Side-chain substitutions in a nanobody against a NIPSNAP family protein

The target is a NIPSNAP family protein: MAIFEAESWFPIQGKEAEHDAAMQNFLKWVGAHRHLFKEWKSLRYYVKEIAGPNSGRHFIVWEYEDLASFEAYKKRRRDYPGPYAEYKKNDPYHLGVMDHRNMEVEIWYEIDRPLWLE

The starting nanobody, numbered sequentially rather than by an antibody scheme, is: QVQLVESGGGMVQPGGSLRLSCAASGFTVSKFLMSWVRRAPGKGPEWVSYIFPSGGKTIYADSVKGRFTISRDNAKNTLYLQMNSLKPEDTALYYCARLDVRPGDFLEYWGQGTQVTVSS

The predicted pose of the binder on its target:
Amino acid sequence: MAIFEAESWFPIQGKEAEHDAAMQNFLKWVGAHRHLFKEWKSLRYYVKEIAGPNSGRHFIVWEYEDLASFEAYKKRRRDYPGPYAEYKKNDPYHLGVMDHRNMEVEIWYEIDRPLWLE
Amino acid sequence: QVQLVESGGGMVQPGGSLRLSCAASGFTVSKFLMSWVRRAPGKGPEWVSYIFPSGGKTIYADSVKGRFTISRDNAKNTLYLQMNSLKPEDTALYYCARLDVRPGDFLEYWGQGTQVTVSS
Repeated sequence: MAIFEAESWFPIQGKEAEHDAAMQNFLKWVGAHRHLFKEWKSLRYYVKEIAGPNSGRHFIVWEYEDLASFEAYKKRRRDYPGPYAEYKKNDPYHLGVMDHRNMEVEIWYEIDRPLWLE
Repeated sequence: QVQLVESGGGMVQPGGSLRLSCAASGFTVSKFLMSWVRRAPGKGPEWVSYIFPSGGKTIYADSVKGRFTISRDNAKNTLYLQMNSLKPEDTALYYCARLDVRPGDFLEYWGQGTQVTVSS
């Protein structure tokens, strides 16, 4: 059963350009080091353009094959050991560009495909 | 503070049944991803089952599927594991766990565990 992790935030006011550059670098860095993120089946990055008080809120959705894959990645990455020390320097979460006061994280699972319109 | 207290372990013959309980305090079990994890002698932790907050969706390890049932009683704030058709390889210390996610982190809260021994 596929698991989705959704993380959302606002860029720090006045640091929008730095935030956008950090996000571009993050995606490039991950693409060059895919073996460190093998559990990430997909990563989708969005902005909520018209969403009332959430307008301008950014979010990423990671896809994992199952909950075990999600946990394996999180445990391996915890505390940024080994090669993840360099990842930490390229992780926008640690670069002072994301407003941590309103960050949210959610876990979703897919509803069965017979309920989908295709 | 988050507290998890497991009970209901014991010694049972192969093919027997046990029901484990996990009394939770400091939080509402129905709002969190809850799980049972076991640690066999000389082995690392093995996830047994999960129950999701929404709709009570459940997931089982292949080794226990069809034999074990995770459930919760929201009124008692308690998690259960019904274990049927027990095998010697089910012998382990069983923990209930609460799994949290938050920005930049992944947290686990564990109880002290309850011993299950399936006599050979």

All structures and binding effects described here are predictions of a model, not experimental measurements.

1. The first variant is L33Y+E108D. The binder's Leu33, in CDR1, rests against target Leu67, and its Glu108, in CDR3, forms a salt bridge with target Lys75. The pair is predicted to be harmful. The model cannot place this variant reliably, so its new contacts are unknown. A bulkier ring at 33 or a shorter acid at 108 could be responsible.

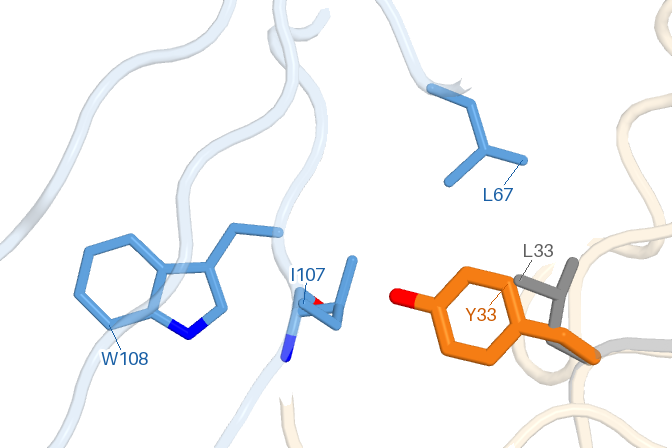
L33Y overlaid on the earlier pose near target Leu67, Ile107 and Trp108, with the old side chain gray, the new one orange and target residues blue. The close-ups each come from a single predicted structure, whose polar contacts are dashed; only those that persist from model to model count as bonds in the text.

2. L33Y+R102H again replaces the leucine beside target Leu67, this time along with CDR3 Arg102, which only grazes target Val105. The variant scores below the starting design and has no dependable binding geometry. Suspicion falls on Tyr33, which it shares with the first variant, although neither isolates that substitution.

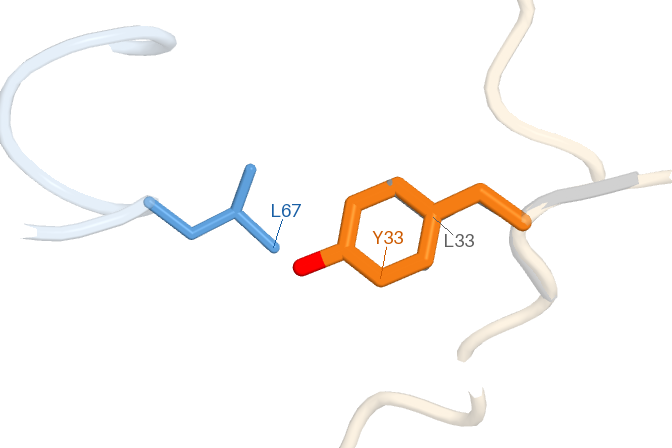
L33Y overlaid on the earlier pose, beside target Leu67.

3. In F52M+F106D, CDR2 gives up Phe52, which lies against target Met1, Ile3 and Tyr109. CDR3 gives up Phe106, which lies along target Phe70, Glu71, Lys74 and Lys75 and has a backbone hydrogen bond to target Arg78. By the model, this variant is less likely to bind. No convincing complex emerges, and the loss of either ring's nonpolar surface might explain why.

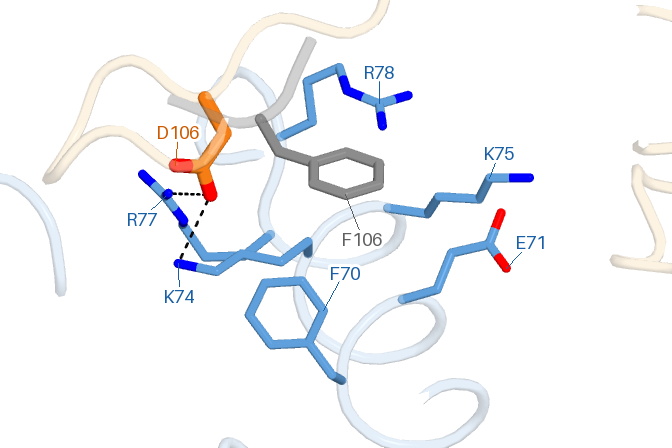
F106D among target Phe70, Glu71, Lys74, Lys75 and Arg78.

4. Y50F+P103G alters CDR2 Tyr50, which touches target Leu67 and hydrogen-bonds to target Glu71, and CDR3 Pro103, which meets target Tyr93, Met103 and Val105 and has a backbone hydrogen bond to that tyrosine. The combination is predicted to be harmful, and its position on the target is uncertain. Phenylalanine lacks the hydroxyl, while glycine removes packing surface and loosens the loop. Either could matter.

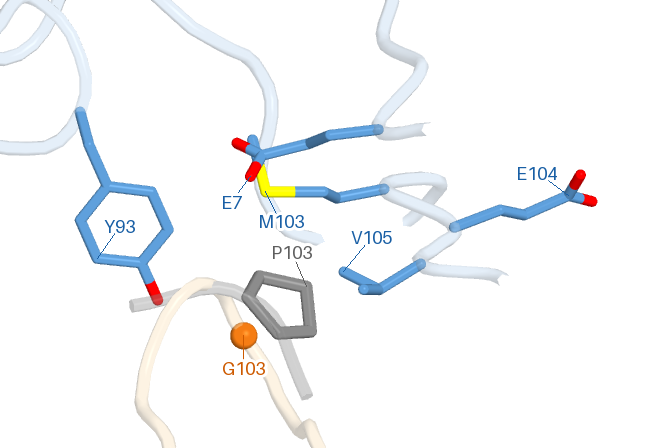
P103G near target Tyr93, Met103 and Val105.

5. Y50H+E108R changes the tyrosine next to target Leu67 and Glu71 and reverses the charge paired with target Lys75. The substitutions are predicted to be harmless, but bring no gain and are not kept. His50 still touches target Leu67, Arg108 forms a salt bridge with target Glu71, and binder Pro103 loses its hydrogen bond to target Tyr93. This target helix carries both charges, which may let it accommodate either at binder position 108.

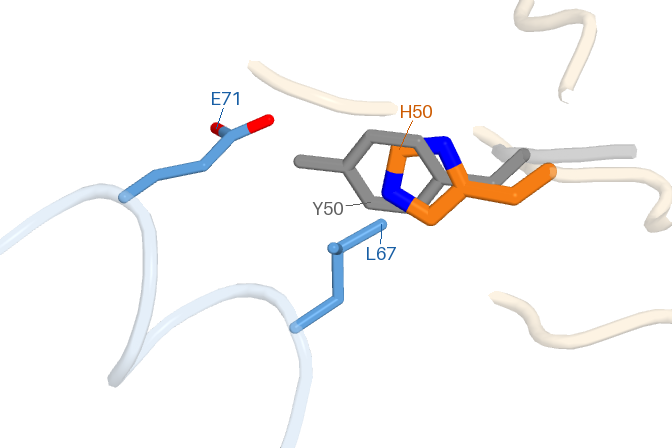
Y50H beside target Leu67 and Glu71.

6. R102W+F106D replaces the arginine that brushes target Val105 and the phenylalanine lying along the target helix from Phe70 to Lys75. It scores below the starting design, with no trustworthy placement. Asp106 has now fared poorly with different partners, which suggests that a small charged group is a poor replacement for the ring, though Trp102 may contribute.

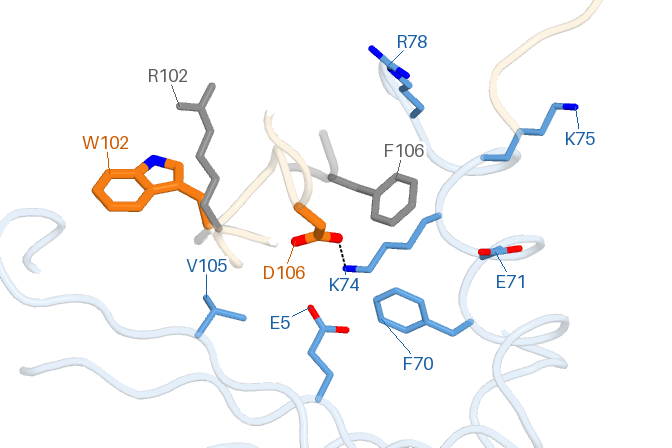
R102W+F106D with target Phe70, Glu71, Lys74, Lys75 and Val105.

7. F106K changes only the phenylalanine that covers target Phe70, Glu71, Lys74 and Lys75. This alone makes the nanobody less likely to bind, by the model, which settles on no clear complex. Lysine might seem a partner for target Glu71, but charged residues also have hydrocarbon stems. Together with target Phe70, these probably form a surface that prefers a nonpolar neighbor.

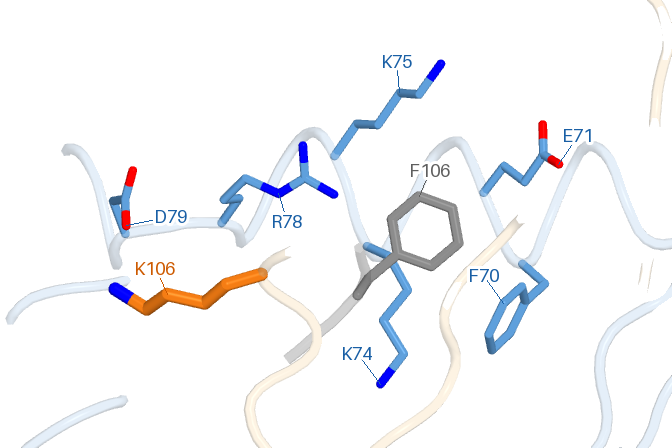
F106K overlaid on the earlier pose, near target Phe70, Glu71, Lys74 and Lys75.

8. K57M+F106V replaces the same ring on the target helix, together with CDR2 Lys57, which touches target Met1 and Tyr109. The variant scores about level with the starting design and is not adopted. Met57 keeps the lysine's partners, while Val106 retains target Phe70, Lys74 and the backbone hydrogen bond to Arg78. Nonpolar character therefore seems more important than aromaticity at 106, unless Met57 is masking a loss.

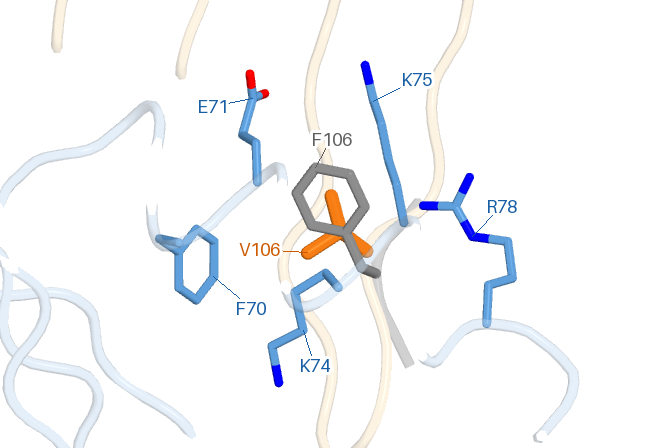
F106V with target Phe70, Glu71, Lys74, Lys75 and Arg78.

9. F52Y+G104L adds a hydroxyl to the ring facing target Met1, Ile3 and Tyr109, and a side chain to CDR3 Gly104, whose contact is a backbone hydrogen bond to target Arg77. The predicted effect is harmful. Without a reliable structure, the cause stays open: the hydroxyl may fit poorly in a largely nonpolar patch, or leucine may not suit the surroundings of 104.

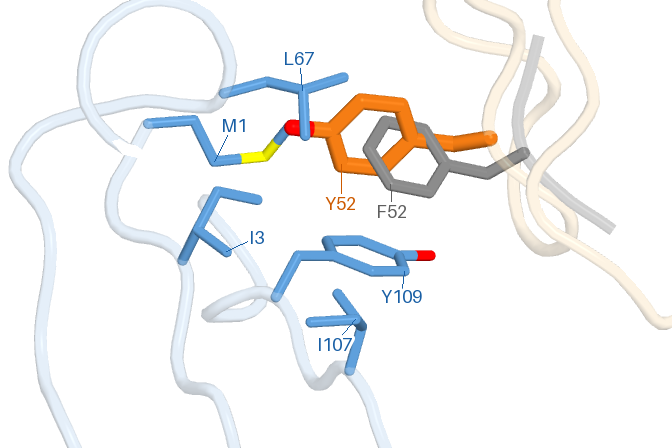
F52Y near target Met1, Ile3 and Tyr109.

10. F106Q puts a neutral amide in place of the ring that spans target Phe70, Glu71, Lys74 and Lys75. It scores below the starting design and cannot be positioned with confidence. Since uncharged glutamine also does poorly, whereas the valine variant holds level, the likely problem at 106 is lost hydrophobic packing rather than charge alone.

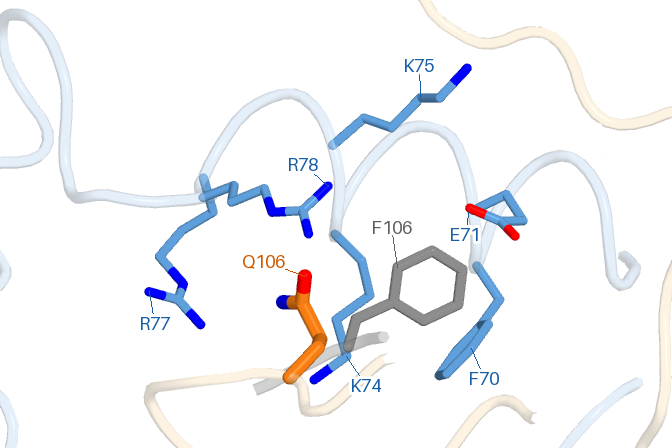
F106Q among target Phe70, Glu71, Lys74 and Lys75.

11. L107W enlarges a CDR3 leucine that has only glancing contact with target Arg78. It is predicted to be harmless, with no advantage, so the starting design stays. Trp107 hardly reaches that arginine either. Binder Pro103 gains contact with target Glu104, and binder Glu108 a salt bridge with target Arg78, to no evident benefit. Position 107 probably lies too far toward the rim for added bulk to count.

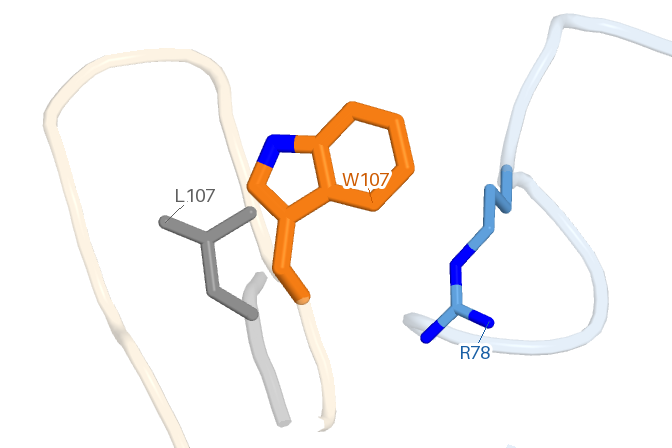
L107W beside target Arg78.

12. G104R places a long, positive side chain on the glycine whose backbone hydrogen-bonds to target Arg77. The variant scores far above the starting design and becomes the best design so far. Arg104 keeps the backbone bond, forms salt bridges with target Glu7 and Asp91, and lies against target Asp91 and Tyr93. Binder Pro103 loses its hydrogen bond to that tyrosine. The gain most likely comes from the guanidinium group pairing with acids that glycine cannot reach.

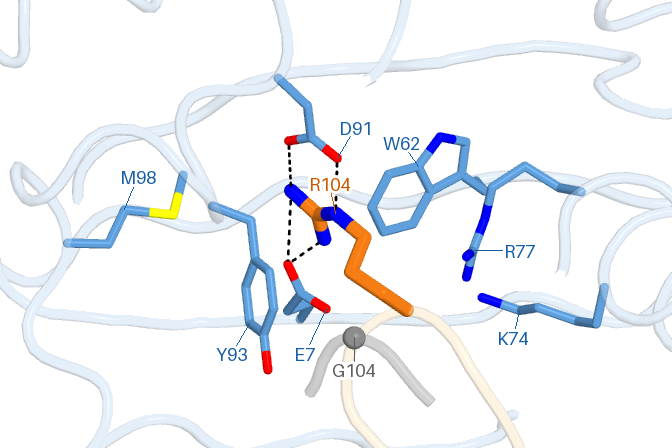
G104R with target Glu7, Arg77, Asp91 and Tyr93.

13. G55Y+L99F is made with Arg104 in place. Gly55, in CDR2, has no steady contact with the target, and Leu99, in CDR3, just reaches target Glu71. The pair is predicted to be helpful, and both substitutions are carried forward. Phe99 settles against target Phe70 and Glu71, and binder Phe106 regains contact with target Phe70, while Tyr55 only skims target Tyr109. Fuller packing on the helix is a plausible reason, although the effects of the two substitutions are not separated.

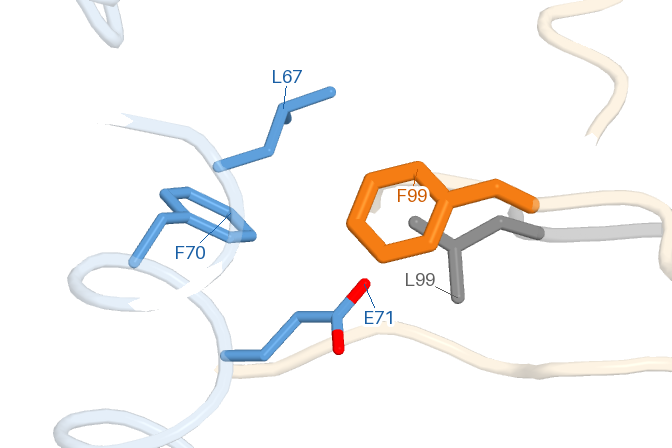
L99F near target Leu67, Phe70 and Glu71.

14. R104G restores glycine in place of the arginine that pairs with target Glu7 and Asp91 and leans on target Tyr93. By the model, the variant is far less likely to bind than the best design so far. At this position only the backbone hydrogen bond to target Arg77 remains. Because that bond is present with either residue, the reversal supports the inference that the arginine side chain supplies the benefit.

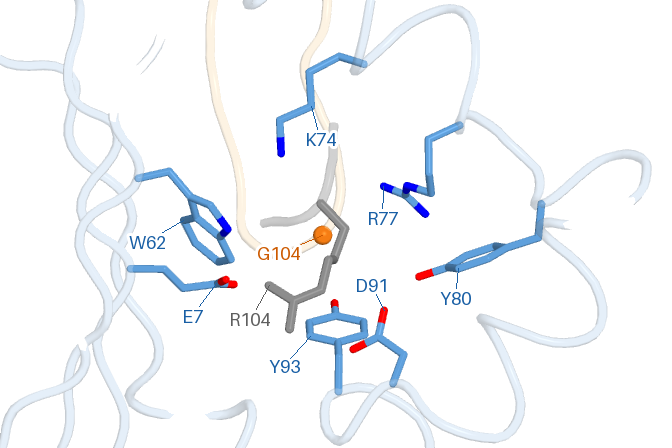
R104G with target Glu7, Arg77, Asp91 and Tyr93.

15. V101L+P103L changes CDR3 where it meets a target strand. Val101 touches target Val105 and Ile107, and Pro103 touches target Tyr93, Met103 and Val105. This variant scores above the best design so far and takes its place. Leu101 keeps the valine's partners and adds target Phe70 and Glu106. Leu103 holds target Met103 and Val105 but leaves Tyr93, and binder Phe99 now reaches target Leu67. Larger aliphatic groups may fill this mostly nonpolar surface better, but the credit belongs to the pair.

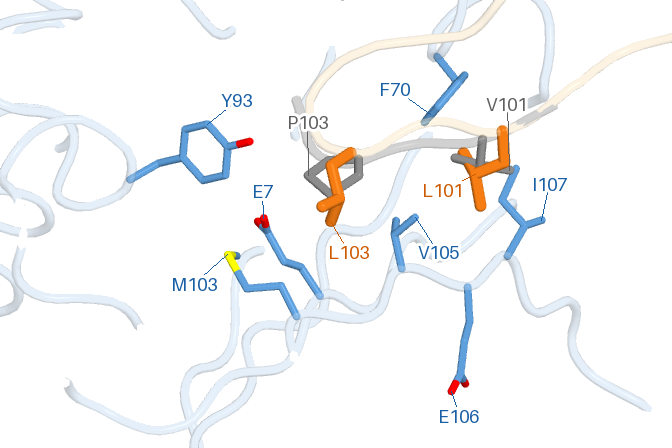
V101L+P103L near target Phe70, Tyr93, Met103, Val105, Glu106 and Ile107.

16. Y50H+R104E replaces Tyr50, which now touches only target Leu67, and reverses the charge facing target Glu7 and Asp91. It is predicted to be very harmful. His50 stays on target Leu67, but Glu104 pairs instead with target Arg78, close to the like charge of target Asp79. The nanobody shifts: its Tyr55 meets target Ile111, Ile59 moves from target Met1 to Leu67, Phe99 leaves target Phe70, and Leu103 leaves target Met103. Since His50 is tolerated in variant 5, the charge reversal is the likelier cause.

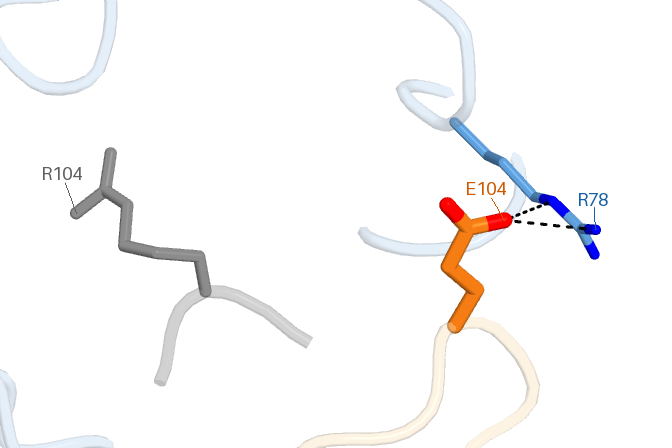
R104E beside target Arg78, with the earlier binder overlaid on the new pose.

17. I59V+R104Y shortens the CDR2 isoleucine touching target Met1 and exchanges the arginine at target Glu7 and Asp91 for an aromatic residue. The result scores far below the best design so far, and no reliable complex is obtained. Tyrosine cannot form the arginine's salt bridges, which fits the other results at 104, though a cost from Val59 cannot be excluded.

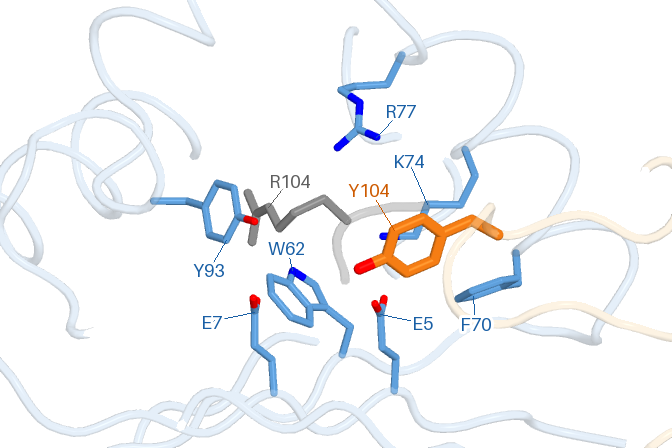
R104Y overlaid on the earlier pose, near target Glu7, Trp62, Arg77 and Tyr93.

18. R104H changes only the arginine that engages target Glu7, Asp91, Arg77 and Tyr93. The model finds this variant less likely to bind. His104 preserves the backbone bond to target Arg77 and the contact with Tyr93, but forms no salt bridge. Histidine is shorter and mostly neutral, so packing alone apparently cannot replace a positive charge that reaches the acids.

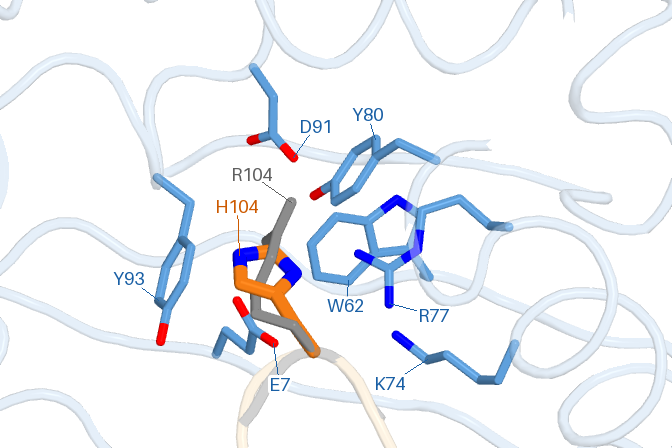
R104H with target Glu7, Arg77, Asp91 and Tyr93.

19. Y50F+R102M removes the hydroxyl from the ring on target Leu67 and the charge from the residue grazing target Val105. The pair is predicted to be very harmful. Both new residues keep those contacts. Elsewhere, binder Lys57 loses target Met1, Phe99 loses target Leu67 and Phe70, and Leu103 gains target Tyr93. The contacts at the substituted positions do not explain so large a drop. An indirect effect on loop shape is possible, from either substitution.

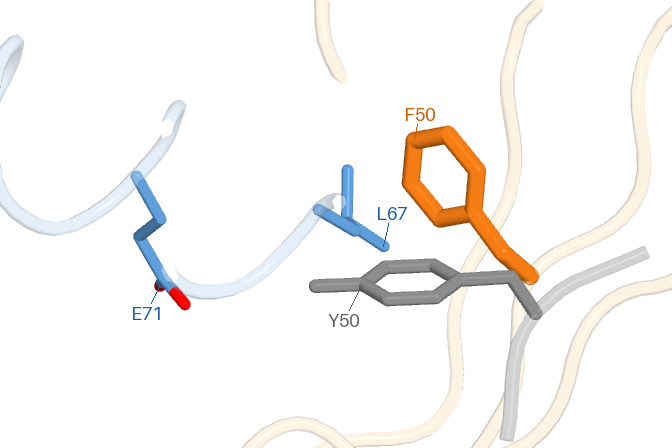
Y50F beside target Leu67 and Glu71.

The best design overall is variant 15, which carries G55Y+L99F+V101L+P103L+G104R. It scores far above the starting design, and its interface is predicted with confidence.

Its sequence is: QVQLVESGGGMVQPGGSLRLSCAASGFTVSKFLMSWVRRAPGKGPEWVSYIFPSYGKTIYADSVKGRFTISRDNAKNTLYLQMNSLKPEDTALYYCARFDLRLRDFLEYWGQGTQVTVSS

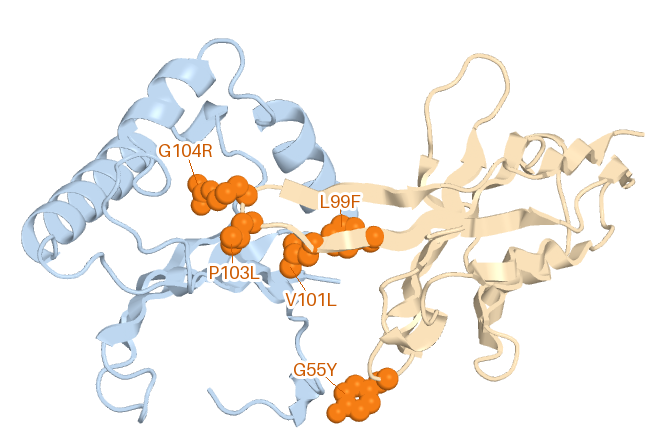
The final complex, with the target pale blue, the binder pale orange and side chains that differ from the start as orange spheres.

The predictions favor a binder whose CDR3 combines a well-placed positive charge with broad nonpolar packing. The clearest preference is for arginine at 104, long enough to pair with target Glu7 and Asp91 while its backbone bonds to target Arg77. Position 106 favors a hydrophobic side chain against the target helix around Phe70 and Lys74, with phenylalanine retained and valine apparently tolerated. Phenylalanine at 99 extends the packing toward target Leu67 and Ile107, and leucines at 101 and 103 cover target Met103, Val105 and Ile107. These last preferences rest on paired substitutions, with Phe99 arriving alongside Tyr55.

Outside CDR3, the modelled interface keeps binder Leu33 and Tyr50 on target Leu67, and binder Phe52, Lys57 and Ile59 on the patch formed by target Met1, Ile3 and Tyr109. Within CDR3, Asp105 also pairs with target Arg78, while positions 107 and 108 seem less demanding, and Glu108 even ends up near the like charge of target Glu71.

The predictions argue most firmly against replacing the binder's Arg104 or putting a polar or charged residue at 106. They also suggest caution with L33Y, Y50F, P103G and substitutions of Phe52 or Arg102. These appear only in variants that score lower, although none is tested alone.